Side-chain changes in a nanobody modelled against acylphosphatase

The target is acylphosphatase from Chalcidoidea, possibly a single domain of it: MIIVDFLKKFEVHSSLILIFLLLIRQYATPEEKMTTIGVNFEVFGKVQGVFFRKFTASKAKELGLNGWCMNTNDGTVRGYIEGNMSKIDEMKNWLQYIGSPKSSILKAEFKNEKGLNNLTYHNFTIKK

The starting nanobody, numbered sequentially along its chain, is: QLQLVESGGGLVQPGGSLRLSCEASGFTFSTNNNGWYRQAPGKQRELVAFINDGDDTVYADSVKGRFTISRDNAKNTVYLQMNSLRPEDTAIYYCAKIVKYILGPSFYGPVYWGKGTPVTVSS

Modelled complex:
Amino acid sequence: MIIVDFLKKFEVHSSLILIFLLLIRQYATPEEKMTTIGVNFEVFGKVQGVFFRKFTASKAKELGLNGWCMNTNDGTVRGYIEGNMSKIDEMKNWLQYIGSPKSSILKAEFKNEKGLNNLTYHNFTIKK
Amino acid sequence: QLQLVESGGGLVQPGGSLRLSCEASGFTFSTNNNGWYRQAPGKQRELVAFINDGDDTVYADSVKGRFTISRDNAKNTVYLQMNSLRPEDTAIYYCAKIVKYILGPSFYGPVYWGKGTPVTVSS
């Protein structure tokens, strides 16, 4: 029963989601170019011992992003993501607000964001 | 439509206390992941406190020991008790609800934001 009610609410919003997607397509012009970028990240909070690296890898693969992540001695998760700029933006939102189911994210920091001519990784891996 | 309504903000003198409330309505989730964020003029929105579905909490360093996040699931309400308020706590305070997991295909997000409640700490 709860699942059906949840799906109905998403269906009620489907026309707005479609309109939003059409507007994004209209405003995502060739002038912005589908740029490949790379960025380092570090996520703070309760992010170790909650499968954060595993879910980060799964989300990165879902978005077609390459790179790596690892636990640090300071209790954070650090990493690197590269790929399509729009997908990097989606991943940043995920790293900043969502994370793994049991995580509690204080903040995500992003550094060394740069455009890439070529990808430097071919997959997304968990270090250590 | 999920709506989040904050209340309890206002003007308070330094050293005072406020209790913010965030009531959710219009949509029921099986998980509760909630945060309080704040945005001061000219600054980026920052996390103040977070409580996950398992009642684990995280606080920004600037508020530890002074602020406490809590919730009452029966009332679909999340609270922020703010004690020993300082002028630098002046901001618009927003509550947020983060959907991290549902039955069926994996689903992460969306984030739902309240409209905000202003807090001013000044003499």
């Amino acid at each position: 029963m709860i699942i059906v009610d949840f799906l109905k609410k998403f269906e009620v919003h489907s026309s707005l989601i479609l309109i939003f997607l059409l507007l994004i397509r209209q405003y995502a012009t060739p002038e912005e170019k589908m740029t490949t970028i790379g960025v380092n990240f570090e996520v703070f909070g309760k992010v170790q011992g909650v499968f954060f690296r595993k879910f980060t890898a799964s989300k990165a693969k879902e978005l077609g992003l390459n790179g790596w992540c690892m636990n640090t001695n300071d209790g954070t998760v650090r990493g690197y993501i590269e790929g399509n700029m729009s997908k990097i933006d989606e991943m940043k939102n995920w790293l900043q607000y969502i994370g793994s189911p049991k995580s509690s994210i204080l903040k995500a920091e992003f550094k060394n964001e740069k455009g890439l001519n070529n990808l430097t990784y071919h997959n997304f891996t968990i270090k250590k | 439509q999920l709506q989040l309504v904050e209340s309890g903000g206002g003007l308070v003198q330094p050293g005072g206390s406020l209790r913010l409330s965030c009531e959710a309505s219009g949509f029921t989730f099986s998980t509760n992941n909630n945060g309080w964020y704040r945005q001061a003029p000219g600054k980026q929105r920052e996390l103040v406190a977070f409580i996950n579905d398992g009642d684990d909490t995280v606080y920004a360093d600037s508020v530890k020991g002074r602020f406490t996040i809590s919730r009452d699931n029966a009332k679909n309400t999340v609270y922020l008790q703010m004690n020993s308020l300082r002028p630098e706590d002046t901001a618009i305070y927003y509550c947020a609800k983060i959907v991290k997991y549902i039955l069926g295909p994996s689903f992460y997000g969306p984030v739902y934001w309240g409209k905000g409640t202003p807090v001013t700490v000044s003499s």

All structures and effects on binding described here are computed, and none is measured.

1. Nanobody Gly54 to Asp, in CDR2, is predicted to bind better than the starting design. Glycine has no lasting partner, whereas the aspartate forms a salt bridge with target Lys102. The charge pair probably accounts for the gain, even though nanobody Val58 loses its contact with target Lys46. This mutant becomes the incumbent.

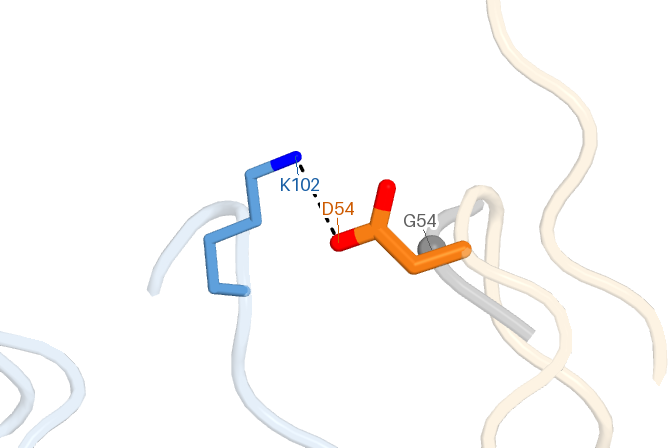
Gly54 to Asp beside target Lys102, with the old residue in gray, the new in orange and the target in blue. Each close-up shows one of several predicted models, with close polar atoms joined by dashes; the description keeps to bonds found in a majority of the models.

2. With Val58 to Ile in CDR2 and Tyr108 to Ser in CDR3, the modelled interface improves greatly. Isoleucine meets target Ser104 and Leu106 as valine does, but offers more nonpolar surface. Tyr108 lies against target Phe55, Lys59, Trp94 and Ile98, and serine exchanges that packing for a hydrogen bond to the same lysine. Neither change can be credited alone, and both are kept.

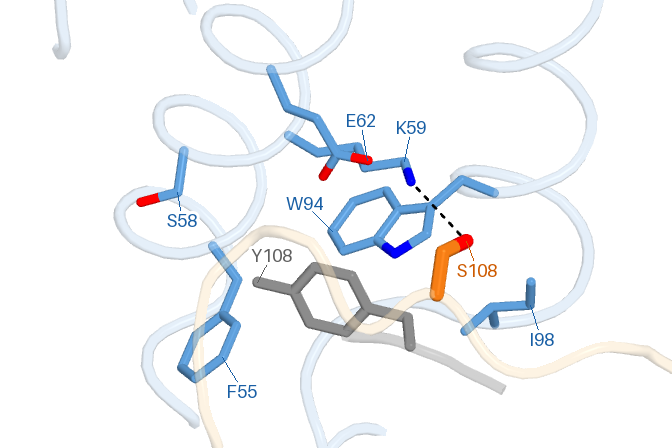
Tyr108 to Ser, with target Phe55, Ser58, Lys59, Glu62, Trp94 and Ile98.

3. The mutant combining Asp54 to Gly and Ile58 to Val underperforms the incumbent in silico. The salt bridge to target Lys102 disappears, while valine keeps target Ser104 and Leu106 and also reaches Lys46. The missing bridge is a likely cause, given mutant 1, although the smaller side chain at 58 may contribute. Asp54 and Ile58 stay.

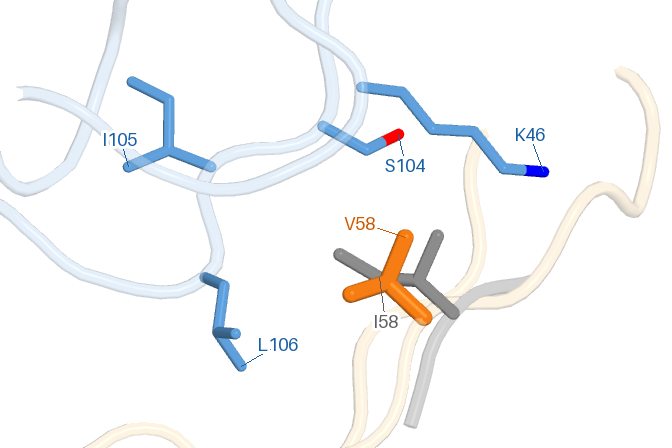
Ile58 to Val, with target Lys46, Ser104, Ile105 and Leu106.

4. Thr31 to Asp leaves predicted binding about the same. Neither residue at this CDR1 position holds a contact with the target, so the added charge apparently has nothing to pair with. The change is not retained.

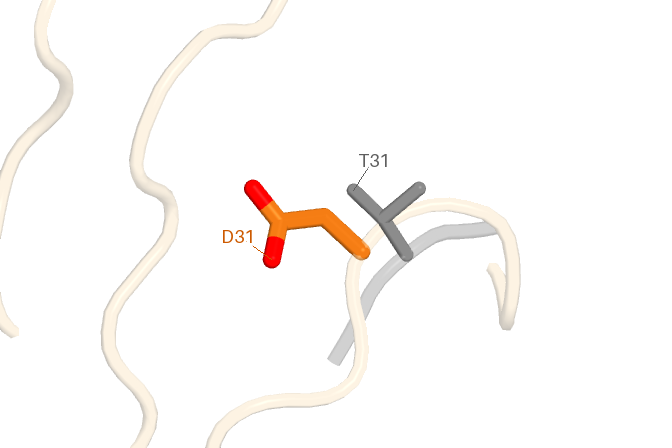
Thr31 to Asp, with no target residue near enough to draw.

5. Tyr101 to Phe performs on a par with the incumbent in silico. The tyrosine only grazes target Pro101, and phenylalanine has no persistent contact, which suggests that the hydroxyl contributes little. Tyr101 remains.

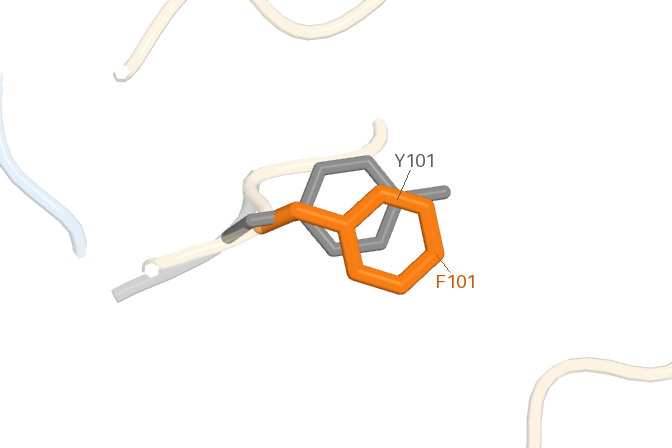
Tyr101 to Phe, with no target residue within drawing range.

6. Pro105 to Gly together with Ser108 to Tyr is predicted to diminish binding. Proline's faint contact with target Glu62 goes, as does serine's hydrogen bond to target Lys59, and neither replacement finds a stable partner. Nanobody Phe107 newly rests on target Ile98 and Pro101, evidently without making up the difference. The lost bond or a more flexible loop could be responsible, and both changes are dropped.

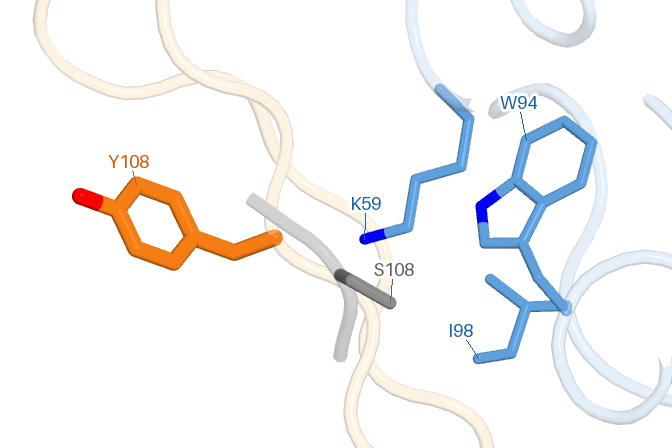
Ser108 to Tyr, with target Lys59, Trp94 and Ile98.

7. On changing Ile58 to Tyr, the modelled interface deteriorates sharply. The ring touches target Gly45, Lys46 and Ser104 but gives up Leu106. The nanobody shifts, and its Lys100 loses a hydrogen bond to target Ser103. Tyrosine seems too bulky for the place that isoleucine occupies, and the incumbent stands.

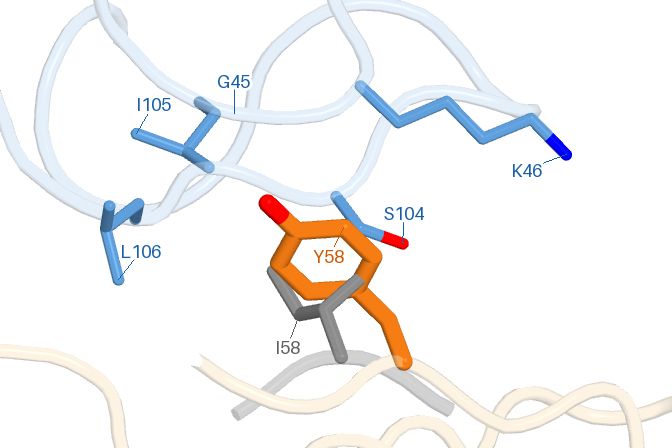
Ile58 to Tyr, with target Gly45, Lys46, Ser104, Ile105 and Leu106.

8. Tyr59 to Lys makes little difference to predicted binding. Both side chains merely brush target Leu106, which may be why an aromatic ring and a charged chain serve about equally well. The incumbent keeps its tyrosine.

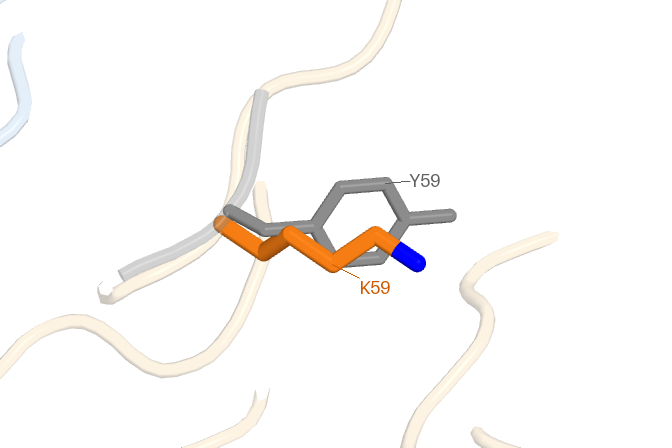
Tyr59 to Lys, with no target residue close enough to show.

9. Ile58 to Asp is predicted to bind far worse. Aspartate still lies against target Ser104 and even hydrogen bonds to it, but the contact with target Leu106 is gone. Tyrosine forfeits the same contact, so nonpolar packing against this leucine appears to matter more than an added polar bond. Ile58 is retained.

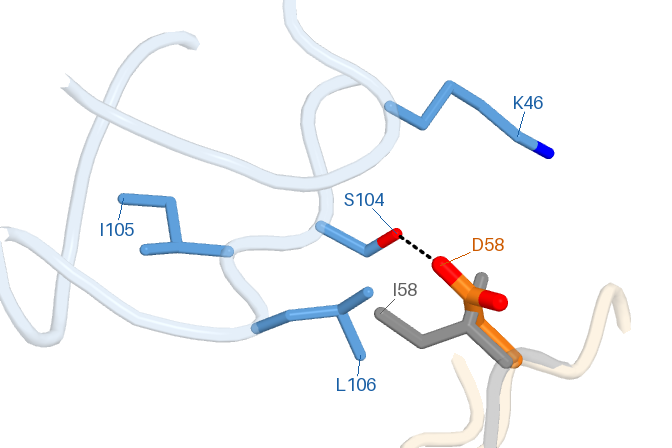
Ile58 to Asp, with target Lys46, Ser104, Ile105 and Leu106.

10. The mutant carrying Asp56 to Ile, Tyr59 to Phe and Ser108 to Met underperforms by a wide margin in silico. In the incumbent, Asp56 and Tyr59 skim target Lys46 and Leu106 respectively, and Ser108 hydrogen bonds to target Lys59. Each change removes a polar group, but the mutant cannot be placed reliably on the target, and no single change can be blamed. None is kept.

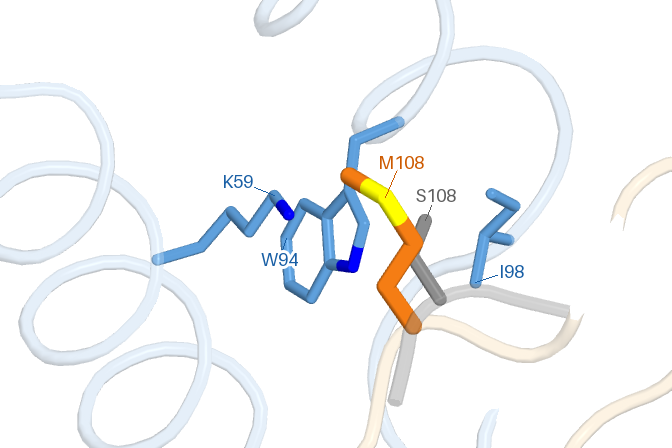
Ser108 to Met, with target Lys59, Trp94 and Ile98.

11. Nanobody Ile98 to Trp, in CDR3, is predicted to diminish binding greatly. The original side chain sits against the target's own Ile98 in an aliphatic pairing. Tryptophan may fit that spot poorly, but the modelled complex is too uncertain to show how. The change is discarded.

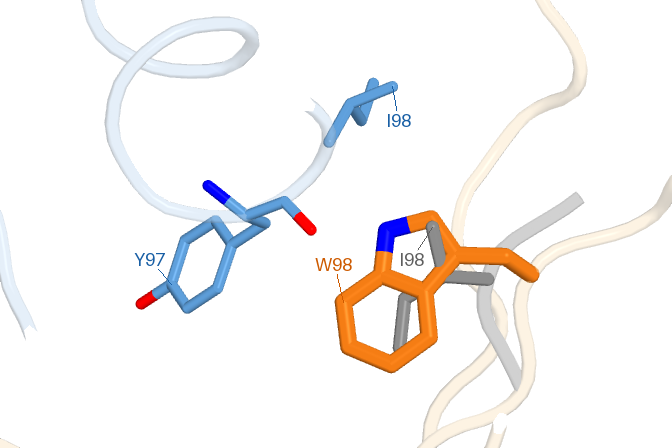
Nanobody Ile98 to Trp, laid onto the incumbent's pose, with target Tyr97 and Ile98.

12. When Asp54 to Gln, Ile98 to Tyr and Ile102 to Leu are combined, the modelled interface deteriorates severely. No dependable binding geometry emerges. Ile102 has no regular partner to lose, whereas the other changes replace the residues facing target Lys102 and Ile98. Those are the likelier causes, though this mutant cannot separate them. The incumbent is unchanged.

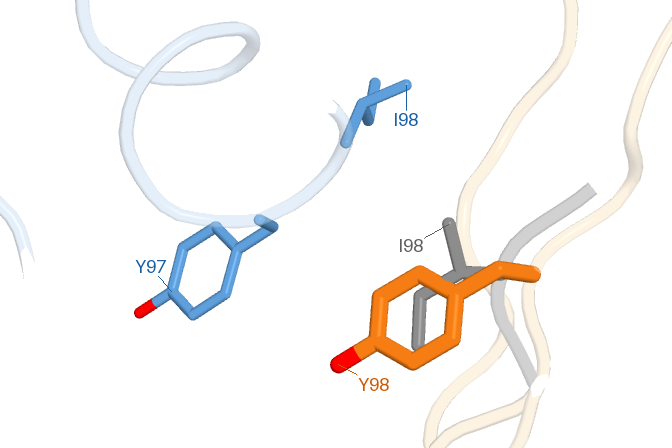
Nanobody Ile98 to Tyr, laid onto the incumbent's pose, with target Tyr97 and Ile98.

13. Asp54 to Gln alone is predicted to bind far worse. A neutral amide cannot keep the salt bridge to target Lys102, and the nanobody's placement becomes uncertain. This change could therefore suffice to explain mutant 12. Yet glycine also lacks the bridge and still gives a defined complex, so the lost contact does not explain the full size of the drop. Asp54 stays.

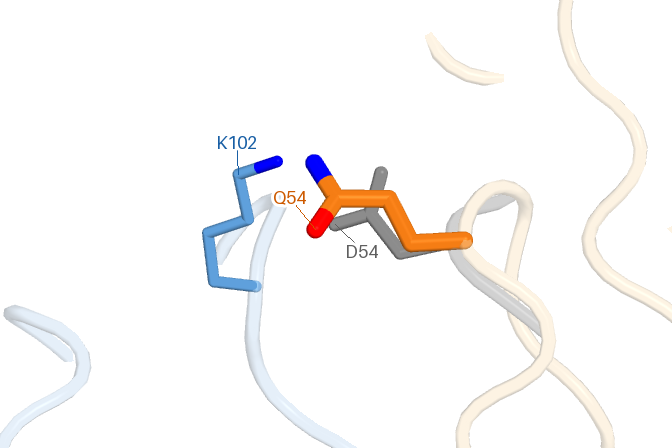
Asp54 to Gln, laid onto the incumbent's pose, with target Lys102.

14. Asn52 to Leu, in CDR2, strongly underperforms in silico. The asparagine hydrogen bonds to target Ser104 and the target Lys102 backbone in the starting design, but only grazes that serine in the incumbent. The leucine mutant yields no trustworthy arrangement. So light a contact does not explain the loss, though the amide might help shape the loop. Asn52 remains.

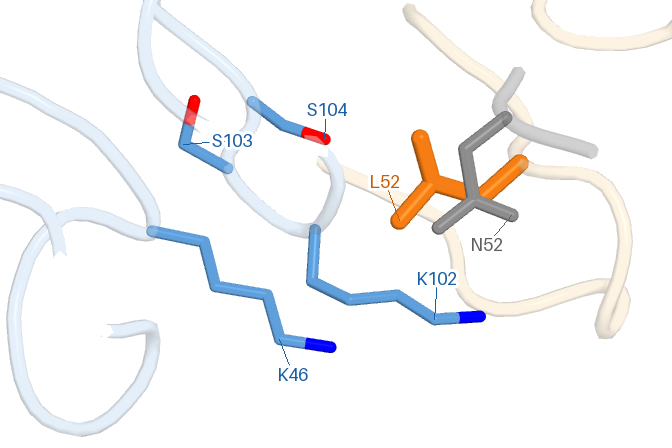
Asn52 to Leu, with target Lys46, Lys102, Ser103 and Ser104.

15. With Lys100 to Val, in CDR3, the modelled interface deteriorates drastically. Lysine hydrogen bonds to the backbone of target Ile98, Ser100 and Ser103 and to the side chain of that last serine, while lying along target Ile98 and Pro101. Valine has neither the reach nor the ammonium group for this. The nanobody adopts another pose, with a bond between the backbones of Val100 and target Gly115. Lys100 thus appears to be an anchor, and it is kept.

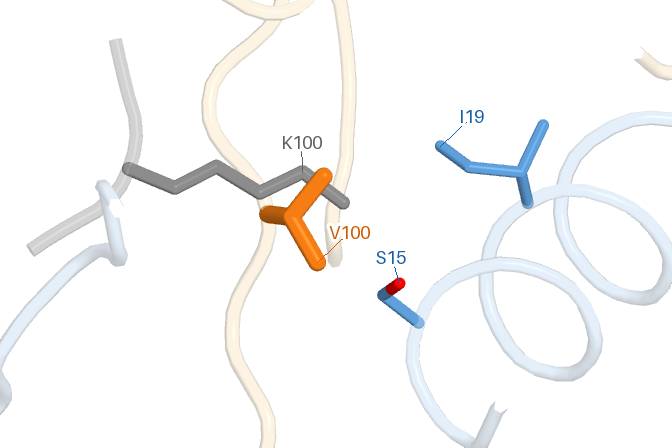
Lys100 to Val, with the incumbent laid onto the new pose, beside target Ser15 and Ile19.

16. Nanobody Ile98 to Leu is predicted to bind much worse. Isoleucine's packing against target Ile98 gives way to a complex that cannot be modelled with confidence. Leucine matches isoleucine in size, so bulk alone cannot explain the results here. Branching at the beta carbon, which leucine, tyrosine and tryptophan all lack, may matter for the fit or for the base of CDR3. The incumbent stands.

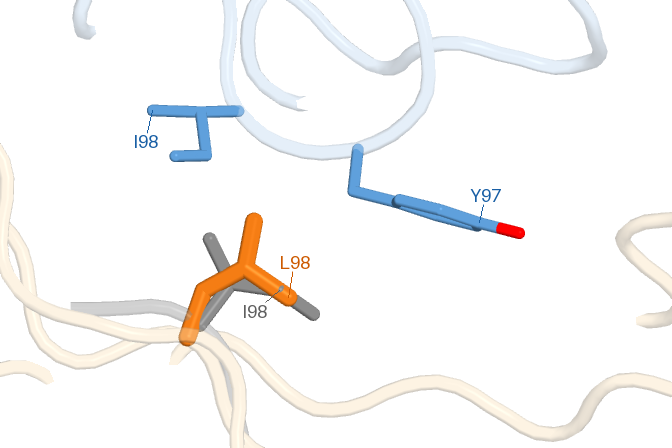
Nanobody Ile98 to Leu, with target Tyr97 and Ile98.

17. Ile102 to Trp, Leu103 to Ser and Pro110 to Lys together are predicted to boost binding greatly. None of the old residues engages the target steadily. Trp102 now rests against target Phe55, Lys110 brushes target Ile98, and nanobody Ser103 remains free. Nanobody Phe107 gains a backbone hydrogen bond to target Trp94 and packing against target Ser100 and Pro101. Meanwhile nanobody Ile98 and Val111 leave target Ile98, and Lys100 loses its bond to the side chain of target Ser103. Aromatic packing and a resettled CDR3 plausibly outweigh these losses, although no change is tested alone. All three are adopted.

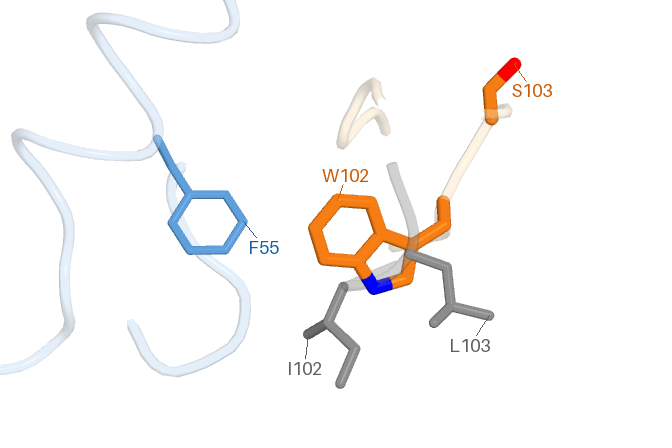
Ile102 to Trp and Leu103 to Ser, with the previous nanobody laid onto the new pose, beside target Phe55.

Mutant 17 is the best design overall, with a confidently modelled interface and far better predicted binding than the start. It carries the new residues Asp54, Ile58, Trp102, Ser103, Ser108 and Lys110: QLQLVESGGGLVQPGGSLRLSCEASGFTFSTNNNGWYRQAPGKQRELVAFINDDDDTIYADSVKGRFTISRDNAKNTVYLQMNSLRPEDTAIYYCAKIVKYWSGPSFSGKVYWGKGTPVTVSS

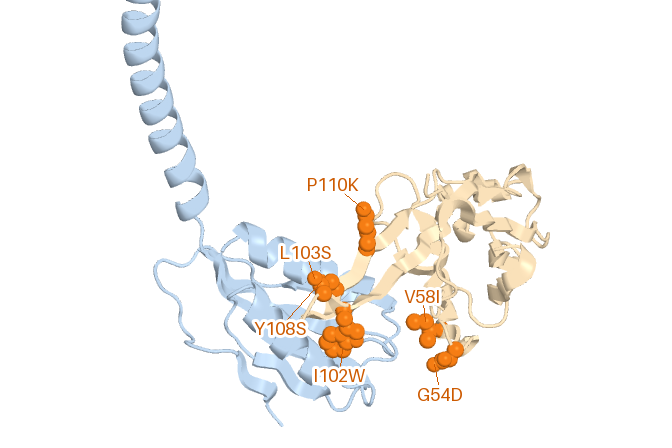
The final complex, with the target in pale blue, the nanobody in pale orange and side chains that differ from the start as orange spheres.

The predictions favor a binder that grips the target's stretch from Tyr97 to Leu106 with both polar and nonpolar groups. They call for lysine at nanobody position 100 to bond to the target backbone, aspartate at 54 to pair with target Lys102, and a compact aliphatic residue such as isoleucine at 58 against target Leu106. Hydrophobic side chains complete this surface: nanobody Tyr37, Val111 and Trp113 meet target Tyr97, while nanobody Leu47 and Phe50 meet target Leu106 and Ser104 respectively.

In CDR3, the favored design sets aromatic Trp102 and Phe107 against target Phe55. Its small hydroxyl residues, Ser106 and Ser108, bond to target Lys59, and the former also to target Glu62. The evidence for this arrangement comes only from combined changes.

The changes tried singly at nanobody positions 31, 59 and 101 matter little in silico. The predictions argue against tyrosine or aspartate at 58, loss of the charge at 54 or 100, and replacement of nanobody Asn52 or Ile98, even where their contacts look modest.